# Shaping an antibody interface against a Knr4/Smi1-like domain

The target is a Knr4/Smi1-like domain-containing protein, and the binder is an antibody Fv. All structures and binding effects here are computational predictions, with no experimental measurements behind them.

Target sequence: MNKNKLINLINENKEPDDFTGGVDERQINLVQDTLNLKLPESYKWFLSNYGSGGLFGVDILGIAKSNIATVIIETESYRNLGINDNLVVIEDIDEYAYCLDTSKMASNECPVIAWDKQTGLDDYNTAENFYEFLYQRLQDAKEAWEEDF

Starting design: VH: DVQLQESGPSLVKPSQTLSLTCSVTGDSVTNFYWSWIRKFPGNRLEYMGYVRYDGSTSYNPSLKSRISITRDTSKNQYYLDLNSVTTEDTATYYCANLRRYYWGQGTLVTVSA VL: DIVLTQSPATLSVTPGNSVSLSCRASQSVDFYLHWYQQKSHESPRLLIKYIFLQDSGIPSRFRGRGRGTRFRLSINSVETEDFGMYFCQQLYTPLPTFGGGTKLEIK

A model of the two together, with the target as the first chain:
């Protein structure tokens, strides 16, 4: 499954300070209450085990133990810019903000979409769930990273 | 696009029940936290309680024996009942959603004999 | 219960001058601290969310800062439309609480 491949990929490549560290259920529930939505189990797993961060230049928004919930701040910032209230911003890159689309939650998972910063379009599915999204992101980033040896 | 509007009596006698309605348009009462807040003469704000998207409620402990917040999802409304009022319950009452930052216009309720 | 203590209770200022309003929490509210403005006969208007994040359409002269238990709202170059009540509010606990307010009035 993509989860096991993701765990192996992270464990084989992570260095100190790549991730801020996992947070407890209370902090995760506070994010859900604050944003007034349910998070998919895959992203809650990431928060619980890693908090926020990533590898190879990929930086996933989440919860830092140091009192910064980047997923809240960035999602609220994009809500000021008109993003749908059911979207959770998990990575902000050049042309896109990658978002969990909680309006399409099924079996405690939801797709990841790319919100187009230029047009405001939000109908572009990039992955079926967060596990698939993060695995693909890290694999692609790892390949690009290794080319620069 | 989201509007909250309070309705109900502007005058209530001591020992009676104050009953208010919040009508919500542009959003569903099943989606968020829906709250009642009041402002006393002298400008102090007091959070009274909420009904949550799953139907659960939570109330300010100072009001817990007297307060009830309910909803009717078919009418897209939620309600405040405050029992056994006294003149100290005179205030402007607001319906609000503090997580999405929606406020009603407020309605002044005077408790007087 | 988290008590929010605002000071001063009343702040008199000549338009064009800058002011700073204080909010102190009885225990940590992490970053879940918001600021509201309320003018006479109006509903509260959100100014600042999460200590620093200006709400949509709020003038840049309103700035928030703080951490944990101590928070401030600064208003640079106060305008006549800024007079009214200012409240801090926490959402850290399941039941939110408000500060007692600061009245900003013309000197």
């Amino acid at each position: 499954m993509n989860k096991n491949k993701l765990i192996n990929l992270i464990n084989e490549n992570k260095e100190p300070d790549d991730f801020t560290g996992g947070v407890d259920e209370r902090q995760i529930n506070l994010v859900q209450d604050t944003l007034n939505l349910k998070l998919p189990e895959s992203y809650k797993w990431f928060l619980s085990n890693y908090g926020s961060g990533g590898l190879f230049g990929v930086d996933i928004l989440g919860i830092a133990k140091s009192n910064i919930a980047t997923v809240i701040i960035e999602t609220e910032s994009y809500r000021n810019l008109g993003i749908n209230d059911n979207l959770v911003v998990i990575e902000d890159i050049d042309e896109y903000a990658y978002c969990l689309d909680t309006s399409k939650m099924a079996s405690n998972e939801c797709p990841v979409i790319a919100w187009d910063k230029q047009t405001g379009l939000d109908d572009y599915n990039t992955a079926e769930n967060f596990y698939e999204f993060l695995y693909q992101r890290l694999q692609d980033a790892k390949e690009a990273w290794e080319e620069d040896f | 696009d989201v509007q909250l509007q309070e309705s109900g009596p502007s005058l209530v006698k001591p020992s009676q029940t104050l009953s208010l309605t919040c009508s919500v348009t542009g959003d569903s009462v099943t989606n968020f936290y829906w709250s009642w807040i009041r402002k006393f003469p002298g400008n102090r704000l007091e959070y009274m309680g909420y009904v949550r998207y799953d139907g659960s409620t939570s109330y300010n402990p100072s009001l817990k024996s007297r307060i009830s917040i309910t909803r009717d999802t078919s009418k897209n409304q939620y309600y405040l009942d405050l029992n056994s009022v006294t003149t100290e319950d005179t205030a402007t009452y607001y319906c609000a959603n503090l997580r999405r930052y929606y406020w009603g216009q407020g309605t002044l309720v005077t408790v007087s004999a | 219960d988290i008590v929010l203590t605002q000071s001063p209770a009343t702040l008199s200022v000549t338009p064009g001058n800058s002011v700073s309003l204080s909010c102190r929490a009885s225990q940590s509210v992490d970053f879940y601290l918001h600021w509201y403005q309320q003018k006479s006969h109006e509903s509260p208007r959100l100014l600042i969310k999460y200590i620093f994040l200006q709400d949509s359409g709020i003038p840049s002269r309103f700035r928030g800062r703080g951490r944990g238990t101590r928070f401030r709202l600064s208003i640079n170059s106060v305008e006549t439309e800024d007079f009214g009540m200012y409240f801090c509010q926490q959402l850290y606990t399941p039941l939110p609480t408000f500060g007692g307010g600061t009245k900003l009035e013309i000197k």

Binder residues carry H: or L: for the heavy or light chain, while target residues have no prefix. Numbering is sequential along each chain, not by an antibody scheme.

The light chain sits against a helical surface, with L:F31, L:Y32, L:Y50 and L:Y92 covering a largely nonpolar patch formed by L30, T34, A69, I72 and I73. Beside it, L:K49 and L:Y50 make polar contacts with E76. The heavy chain meets D33, N36 and D85. Each step alters the working design, the best so far, and is compared with it.

## Step 1: H:Y101D and L:Y32A

This step tests H:Y101D with L:Y32A, and the predicted call is much weaker binding. Beforehand, H:Y101 in CDR-H3 only grazes E76, whereas L:Y32 in CDR-L1 rests against L30, T34 and I72. The variant cannot be placed reliably. Alanine removes a broad contact surface and aspartate may bring a negative charge near E76, so either could be responsible. Both changes are dropped.

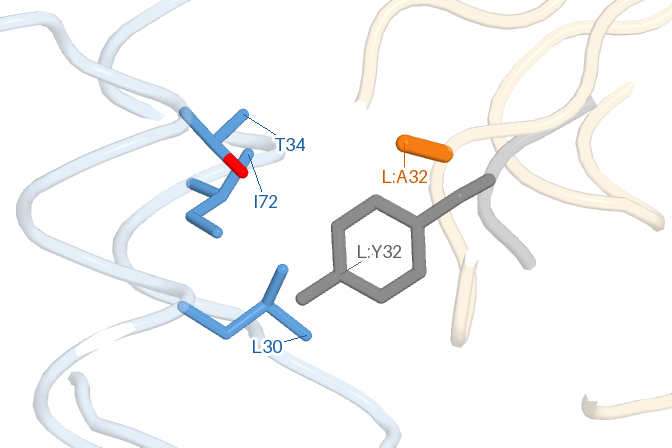
L:Y32A beside L30, T34 and I72, with the old side chain gray, the new one orange and target residues blue. Dashes in these pictures mark polar contacts in a single prediction; some don't hold up in repeat predictions, and the text doesn't count them.

## Step 2: L:D30H

With L:D30H, predicted affinity worsens. The CDR-L1 aspartate lies against N67, in a target loop. Histidine substitutes a bulkier polar ring, but the modelled pose is too uncertain to show why it suits the site less. Aspartate stays.

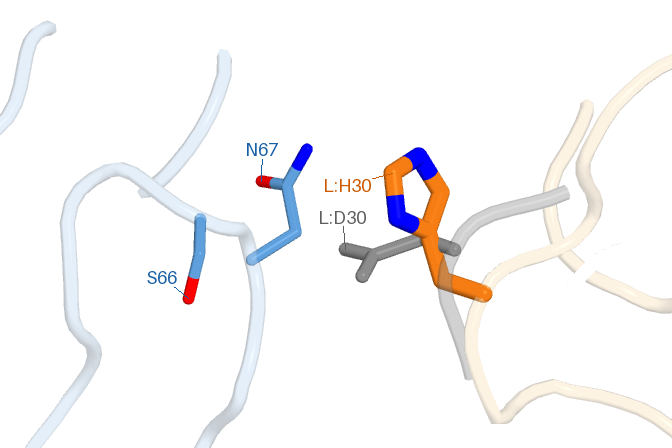
L:D30H near S66 and N67.

## Step 3: H:Y53Q and L:K49W

The modelled grip of the H:Y53Q, L:K49W variant loosens greatly. H:Y53 in CDR-H2 has no consistent target contact, but the framework residue L:K49 forms a salt bridge with E76 and a hydrogen bond to N80. Tryptophan cannot supply that charge, making it the likelier cause, though the changes are not separated and no dependable pose emerges. Neither is kept.

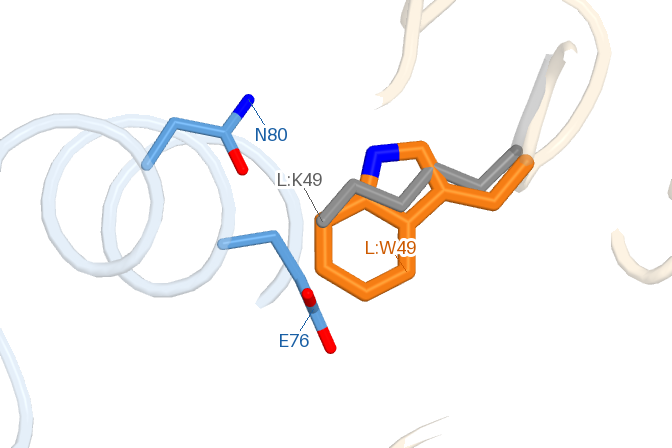
L:K49W near E76 and N80, with the variant overlaid on the earlier design's pose.

## Step 4: H:F32N and H:R100L

Against the working design, H:F32N with H:R100L ranks far lower for predicted binding. H:F32 in CDR-H1 and H:R100 in CDR-H3 both touch N36, and the arginine pairs with D85 despite the nearby positive charge of R79. The variant's placement is unresolved. Losing the ring, the salt bridge or both could explain the result, and the pair is discarded.

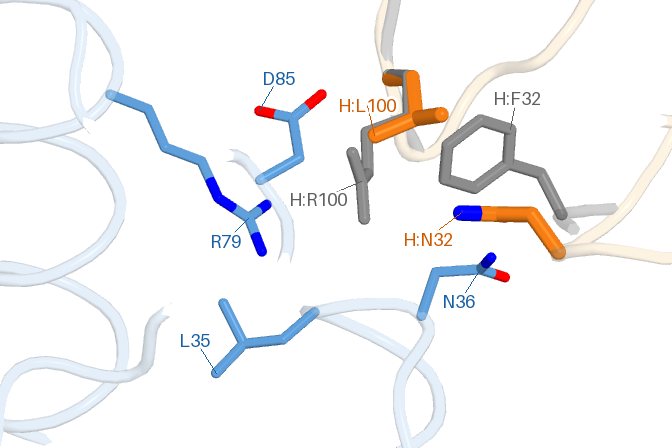
H:R100L and H:F32N near L35, N36, R79 and D85, with the variant overlaid on the earlier design's pose.

## Step 5: H:Y102W

Introducing H:Y102W leaves predicted affinity about the same. Either ring at this CDR-H3 position only brushes D85, so the extra bulk apparently finds little to engage. L:F31 gains contact with I68, without clear benefit. Tyrosine is retained.

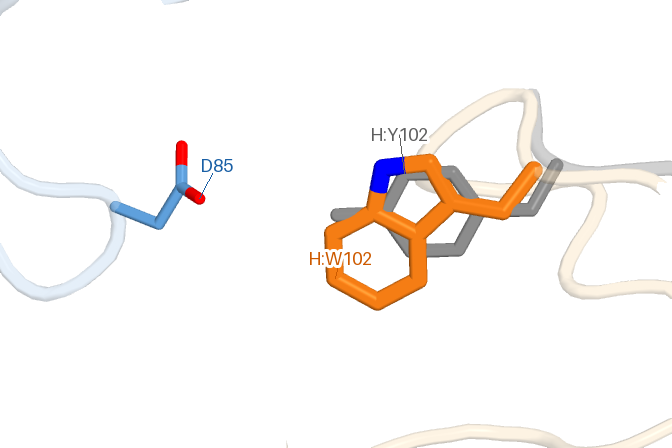
H:Y102W beside D85.

## Step 6: H:Y33F and L:Y50F

With H:Y33F and L:Y50F, the modelled complex seems much more tightly bound. Each change removes a hydroxyl and its hydrogen bond, to D33 and E76 respectively. H:F33 in CDR-H1 still lies against D33, and L:F50 in CDR-L2 still covers T34, I72, I73 and E76. Elsewhere, L:F31 reaches I68 and L:Y92 gains a backbone hydrogen bond to R26.

Burying a hydroxyl means stripping away its water, a cost these hydrogen bonds may not repay. This step cannot divide the credit, and both changes enter the working design.

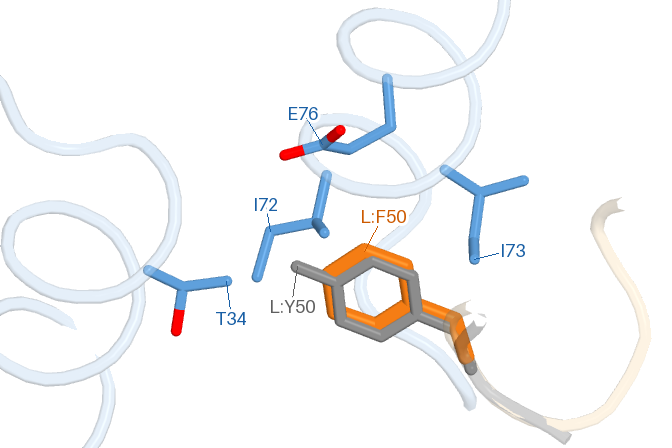
L:Y50F among T34, I72, I73 and E76.

## Step 7: L:F31P

For L:F31P, the prediction is reduced binding. The CDR-L1 phenylalanine spans I68, A69, I72 and I73, while proline merely skims N67. L:Y32 and L:Y92 gain hydrogen bonds to N67, and L:Y92 loses its bond to R26. The new polar contacts apparently cannot replace the nonpolar cover, so phenylalanine stays.

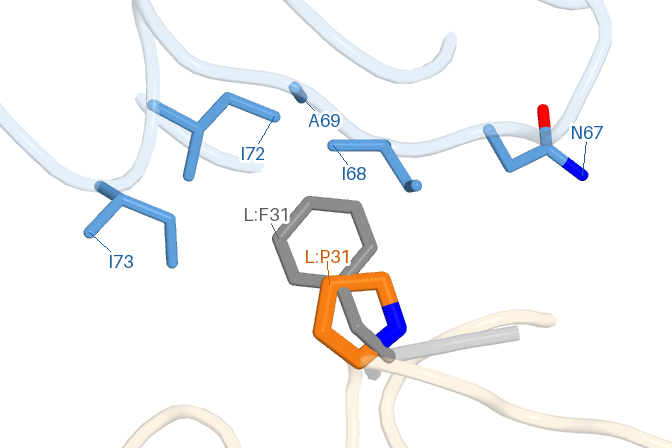
L:F31P with N67, I68, A69, I72 and I73.

## Step 8: H:N97I and L:F50D

Next come H:N97I and L:F50D, and computed affinity falls sharply. H:N97 in CDR-H3 has only marginal contact with N36, whereas L:F50 covers T34, I72, I73 and E76. No trustworthy pose results. An aspartate beside nonpolar side chains and a glutamate is a plausible cause, but H:N97I may contribute too. Both are rejected.

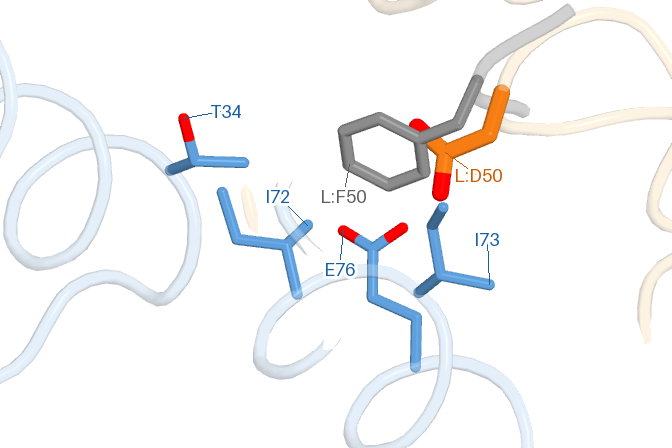
L:F50D with T34, I72, I73 and E76.

## Step 9: L:D55N

The predicted grip of the L:D55N variant neither tightens nor loosens appreciably. This CDR-L2 position hardly reaches N80 with either side chain, suggesting that its charge matters little. The L:Y92 backbone bond to R26 disappears without evident cost. The working design is unchanged.

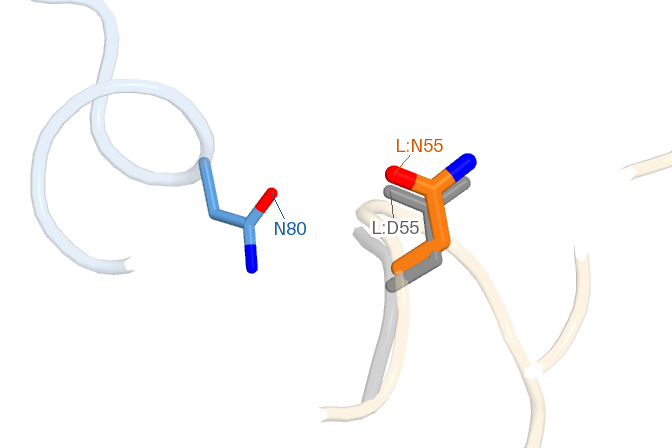
L:D55N beside N80.

## Step 10: L:F31Q and L:F52W

Compared with the working design, L:F31Q with L:F52W ranks far lower for modelled binding. Glutamine keeps contact with I68 but gives up A69, I72 and I73. Tryptophan in CDR-L2 touches I73, as phenylalanine does. L:Y32 gains a hydrogen bond to the N67 backbone, while L:Y92 loses both R26 and L30. The uncovered patch echoes step 7, although the larger tryptophan could also disturb the fit. Neither change is kept.

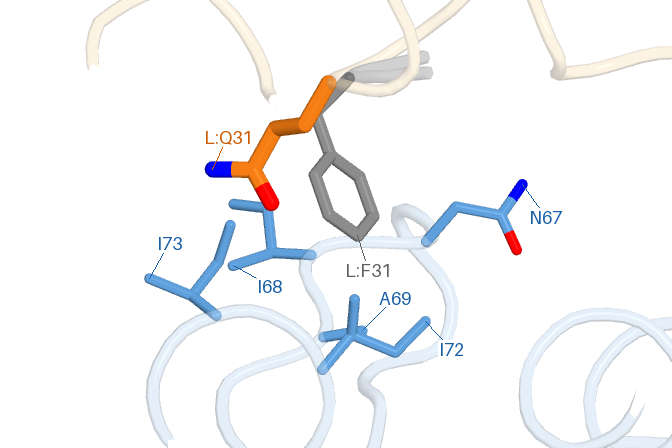
L:F31Q with N67, I68, A69, I72 and I73.

## Step 11: H:R100Y and L:Y32N

Introducing H:R100Y and L:Y32N greatly decreases predicted affinity. In the working design, the arginine bonds to the N36 backbone and pairs with D85, while the tyrosine contacts L30, T34 and I72. The variant has no reliable placement. Removing the positive charge and shrinking the ring to a polar amide are both plausible causes, and both changes are dropped.

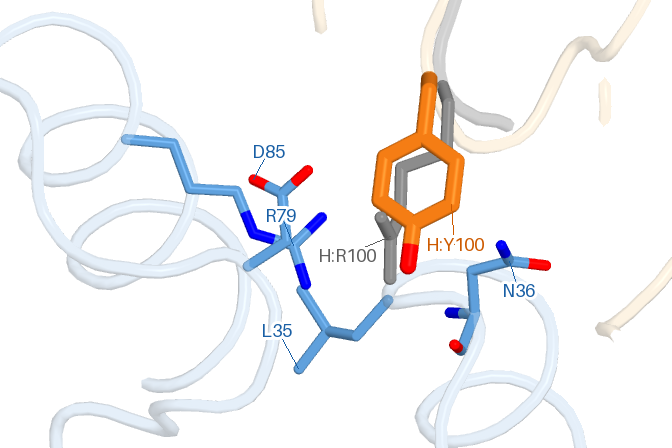
H:R100Y near L35, N36, R79 and D85, with the variant overlaid on the earlier design's pose.

## Step 12: L:D30I

With L:D30I, the predicted complex seems more tightly bound. Aspartate by now only grazes N67, whereas isoleucine settles against N67 and I68. A branched nonpolar side chain appears to extend the patch covered by neighbouring L:F31. Since histidine fares worse than aspartate in step 2, simply removing the charge or adding bulk is unlikely to be enough. L:D30I joins the working design.

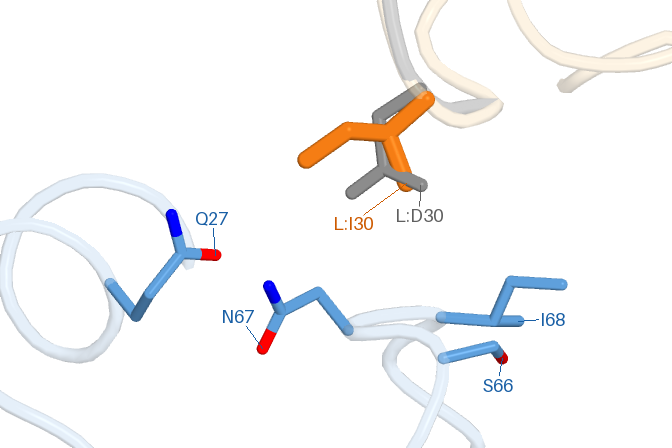
L:D30I with Q27, S66, N67 and I68.

## Step 13: L:F52L and L:S56A

The predicted call on L:F52L with L:S56A is weaker binding. In CDR-L2, leucine loses the ring's steady contact with I73, while alanine still touches N80 as serine does. H:F32 gains contact with L37, and H:R100 and L:Y32 gain hydrogen bonds to the target backbone, but these do not compensate. The lost I73 contact is the more visible explanation, though it is not isolated. Both changes are set aside.

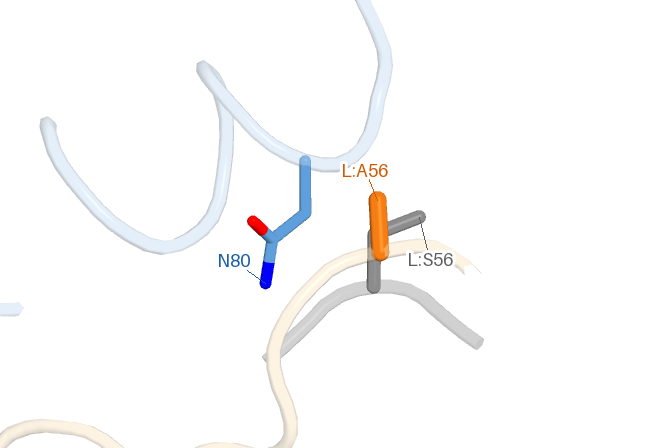
L:S56A beside N80.

## Step 14: L:Y92W

On making L:Y92W, computed affinity worsens. The CDR-L3 tyrosine lies against L30 and makes a backbone hydrogen bond to R26. Tryptophan touches both residues but lacks that bond, and H:R99 loses its bond to the D33 backbone. Because the R26 bond is dispensable in step 9, a broader shift caused by the larger ring may be the better explanation. Tyrosine stays.

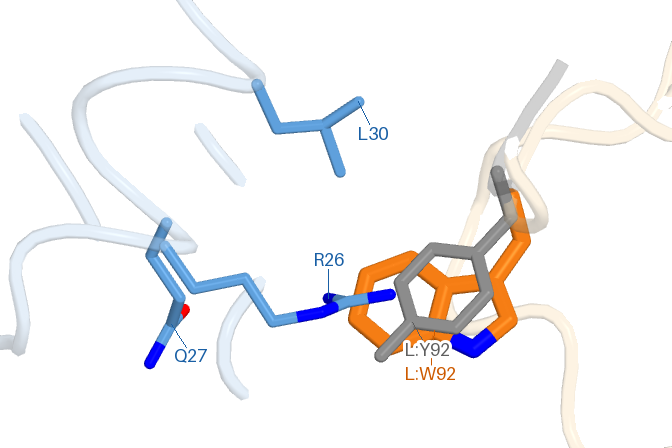
L:Y92W with R26, Q27 and L30.

## Step 15: L:Y32V

The modelled grip of the L:Y32V variant loosens markedly. Tyrosine spans L30, T34 and I72, but valine scarcely reaches L30. New hydrogen bonds from H:R100 to the L35 and N36 backbone do not make up the difference. The site seems to need the ring's reach, not just nonpolar character, which also fits the alanine and asparagine variants in steps 1 and 11. The change is discarded.

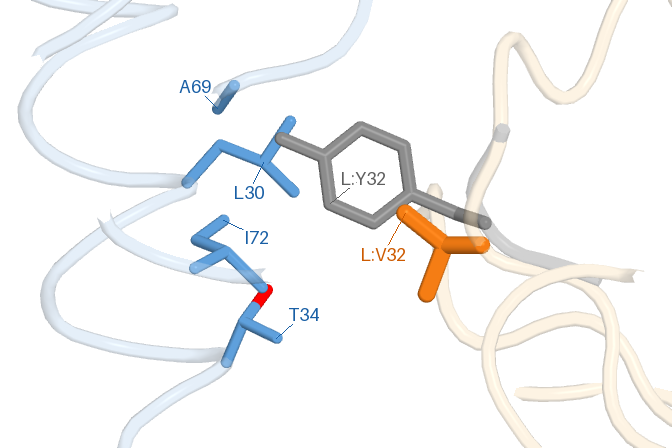
L:Y32V with L30, T34, A69 and I72.

## Step 16: L:F50Y

Measured against the working design, L:F50Y ranks lower for predicted binding. Both rings contact T34, I72 and E76. Tyrosine restores the hydrogen bond to E76, while H:R99 loses contact with N36. This reversal isolates one change from step 6 and suggests that the hydroxyl costs more than its bond returns. It leaves the contribution of H:Y33F unknown. Phenylalanine is retained.

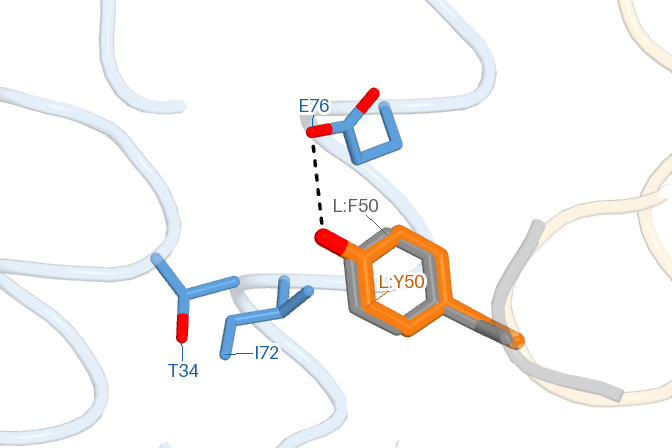
L:F50Y with T34, I72 and E76.

## Step 17: L:Y92N

Introducing L:Y92N decreases expected affinity substantially. Asparagine gives up the L30 contact and the R26 bond, and only brushes N67. L:S56 also loses contact with N80. Together with step 14, this suggests that the position needs a ring to cover L30, with tyrosine fitting better than tryptophan. The change is not kept.

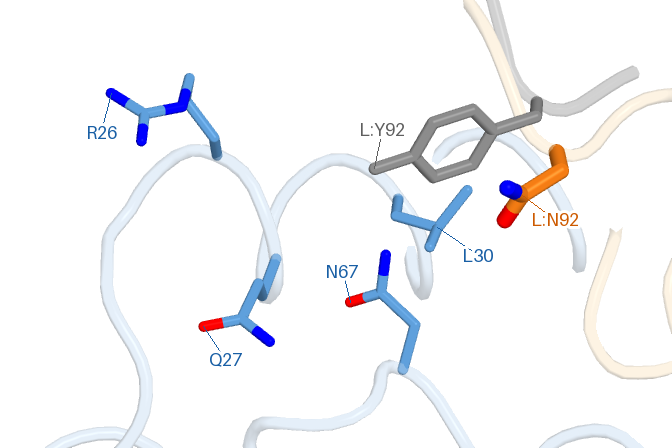
L:Y92N with R26, Q27, L30 and N67.

## The final design

The best design is the one reached in step 12, carrying H:Y33F, L:Y50F and L:D30I. Its interface is modelled with confidence, and its predicted binding is far better than that of the starting design.

Final sequence: VH: DVQLQESGPSLVKPSQTLSLTCSVTGDSVTNFFWSWIRKFPGNRLEYMGYVRYDGSTSYNPSLKSRISITRDTSKNQYYLDLNSVTTEDTATYYCANLRRYYWGQGTLVTVSA VL: DIVLTQSPATLSVTPGNSVSLSCRASQSVIFYLHWYQQKSHESPRLLIKFIFLQDSGIPSRFRGRGRGTRFRLSINSVETEDFGMYFCQQLYTPLPTFGGGTKLEIK

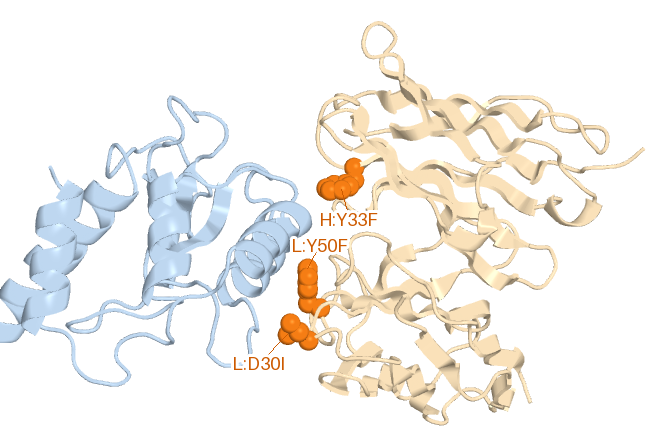
The whole final complex, with the target pale blue, the binder pale orange and side chains that differ from the start as orange spheres.

## What this target wants from a binder

The predictions favor broad, well-fitted cover of the surface formed by L30, T34, I68, A69, I72 and I73. Aromatic rings at L:F31, L:Y32, L:F50 and L:Y92 carry this interface, and a branched nonpolar side chain at L:I30 extends it along the N67–I68 loop. L:F52 probably helps by covering I73.

At the rim, they favor keeping the positive charges of L:K49 opposite E76 and H:R100 opposite D85, although these are changed only in pairs. H:F33 against D33 is compatible with the best design, but its own benefit is unproven. The peripheral H:Y102 and L:D55 tolerate the conservative changes tried.

The predictions disfavor small or polar replacements for the central rings, histidine in place of L:D30, tryptophan in place of L:Y92 and a hydroxyl on L:F50. On this surface, an added hydrogen bond is no assurance of better predicted binding, especially when nonpolar contact is lost along the way.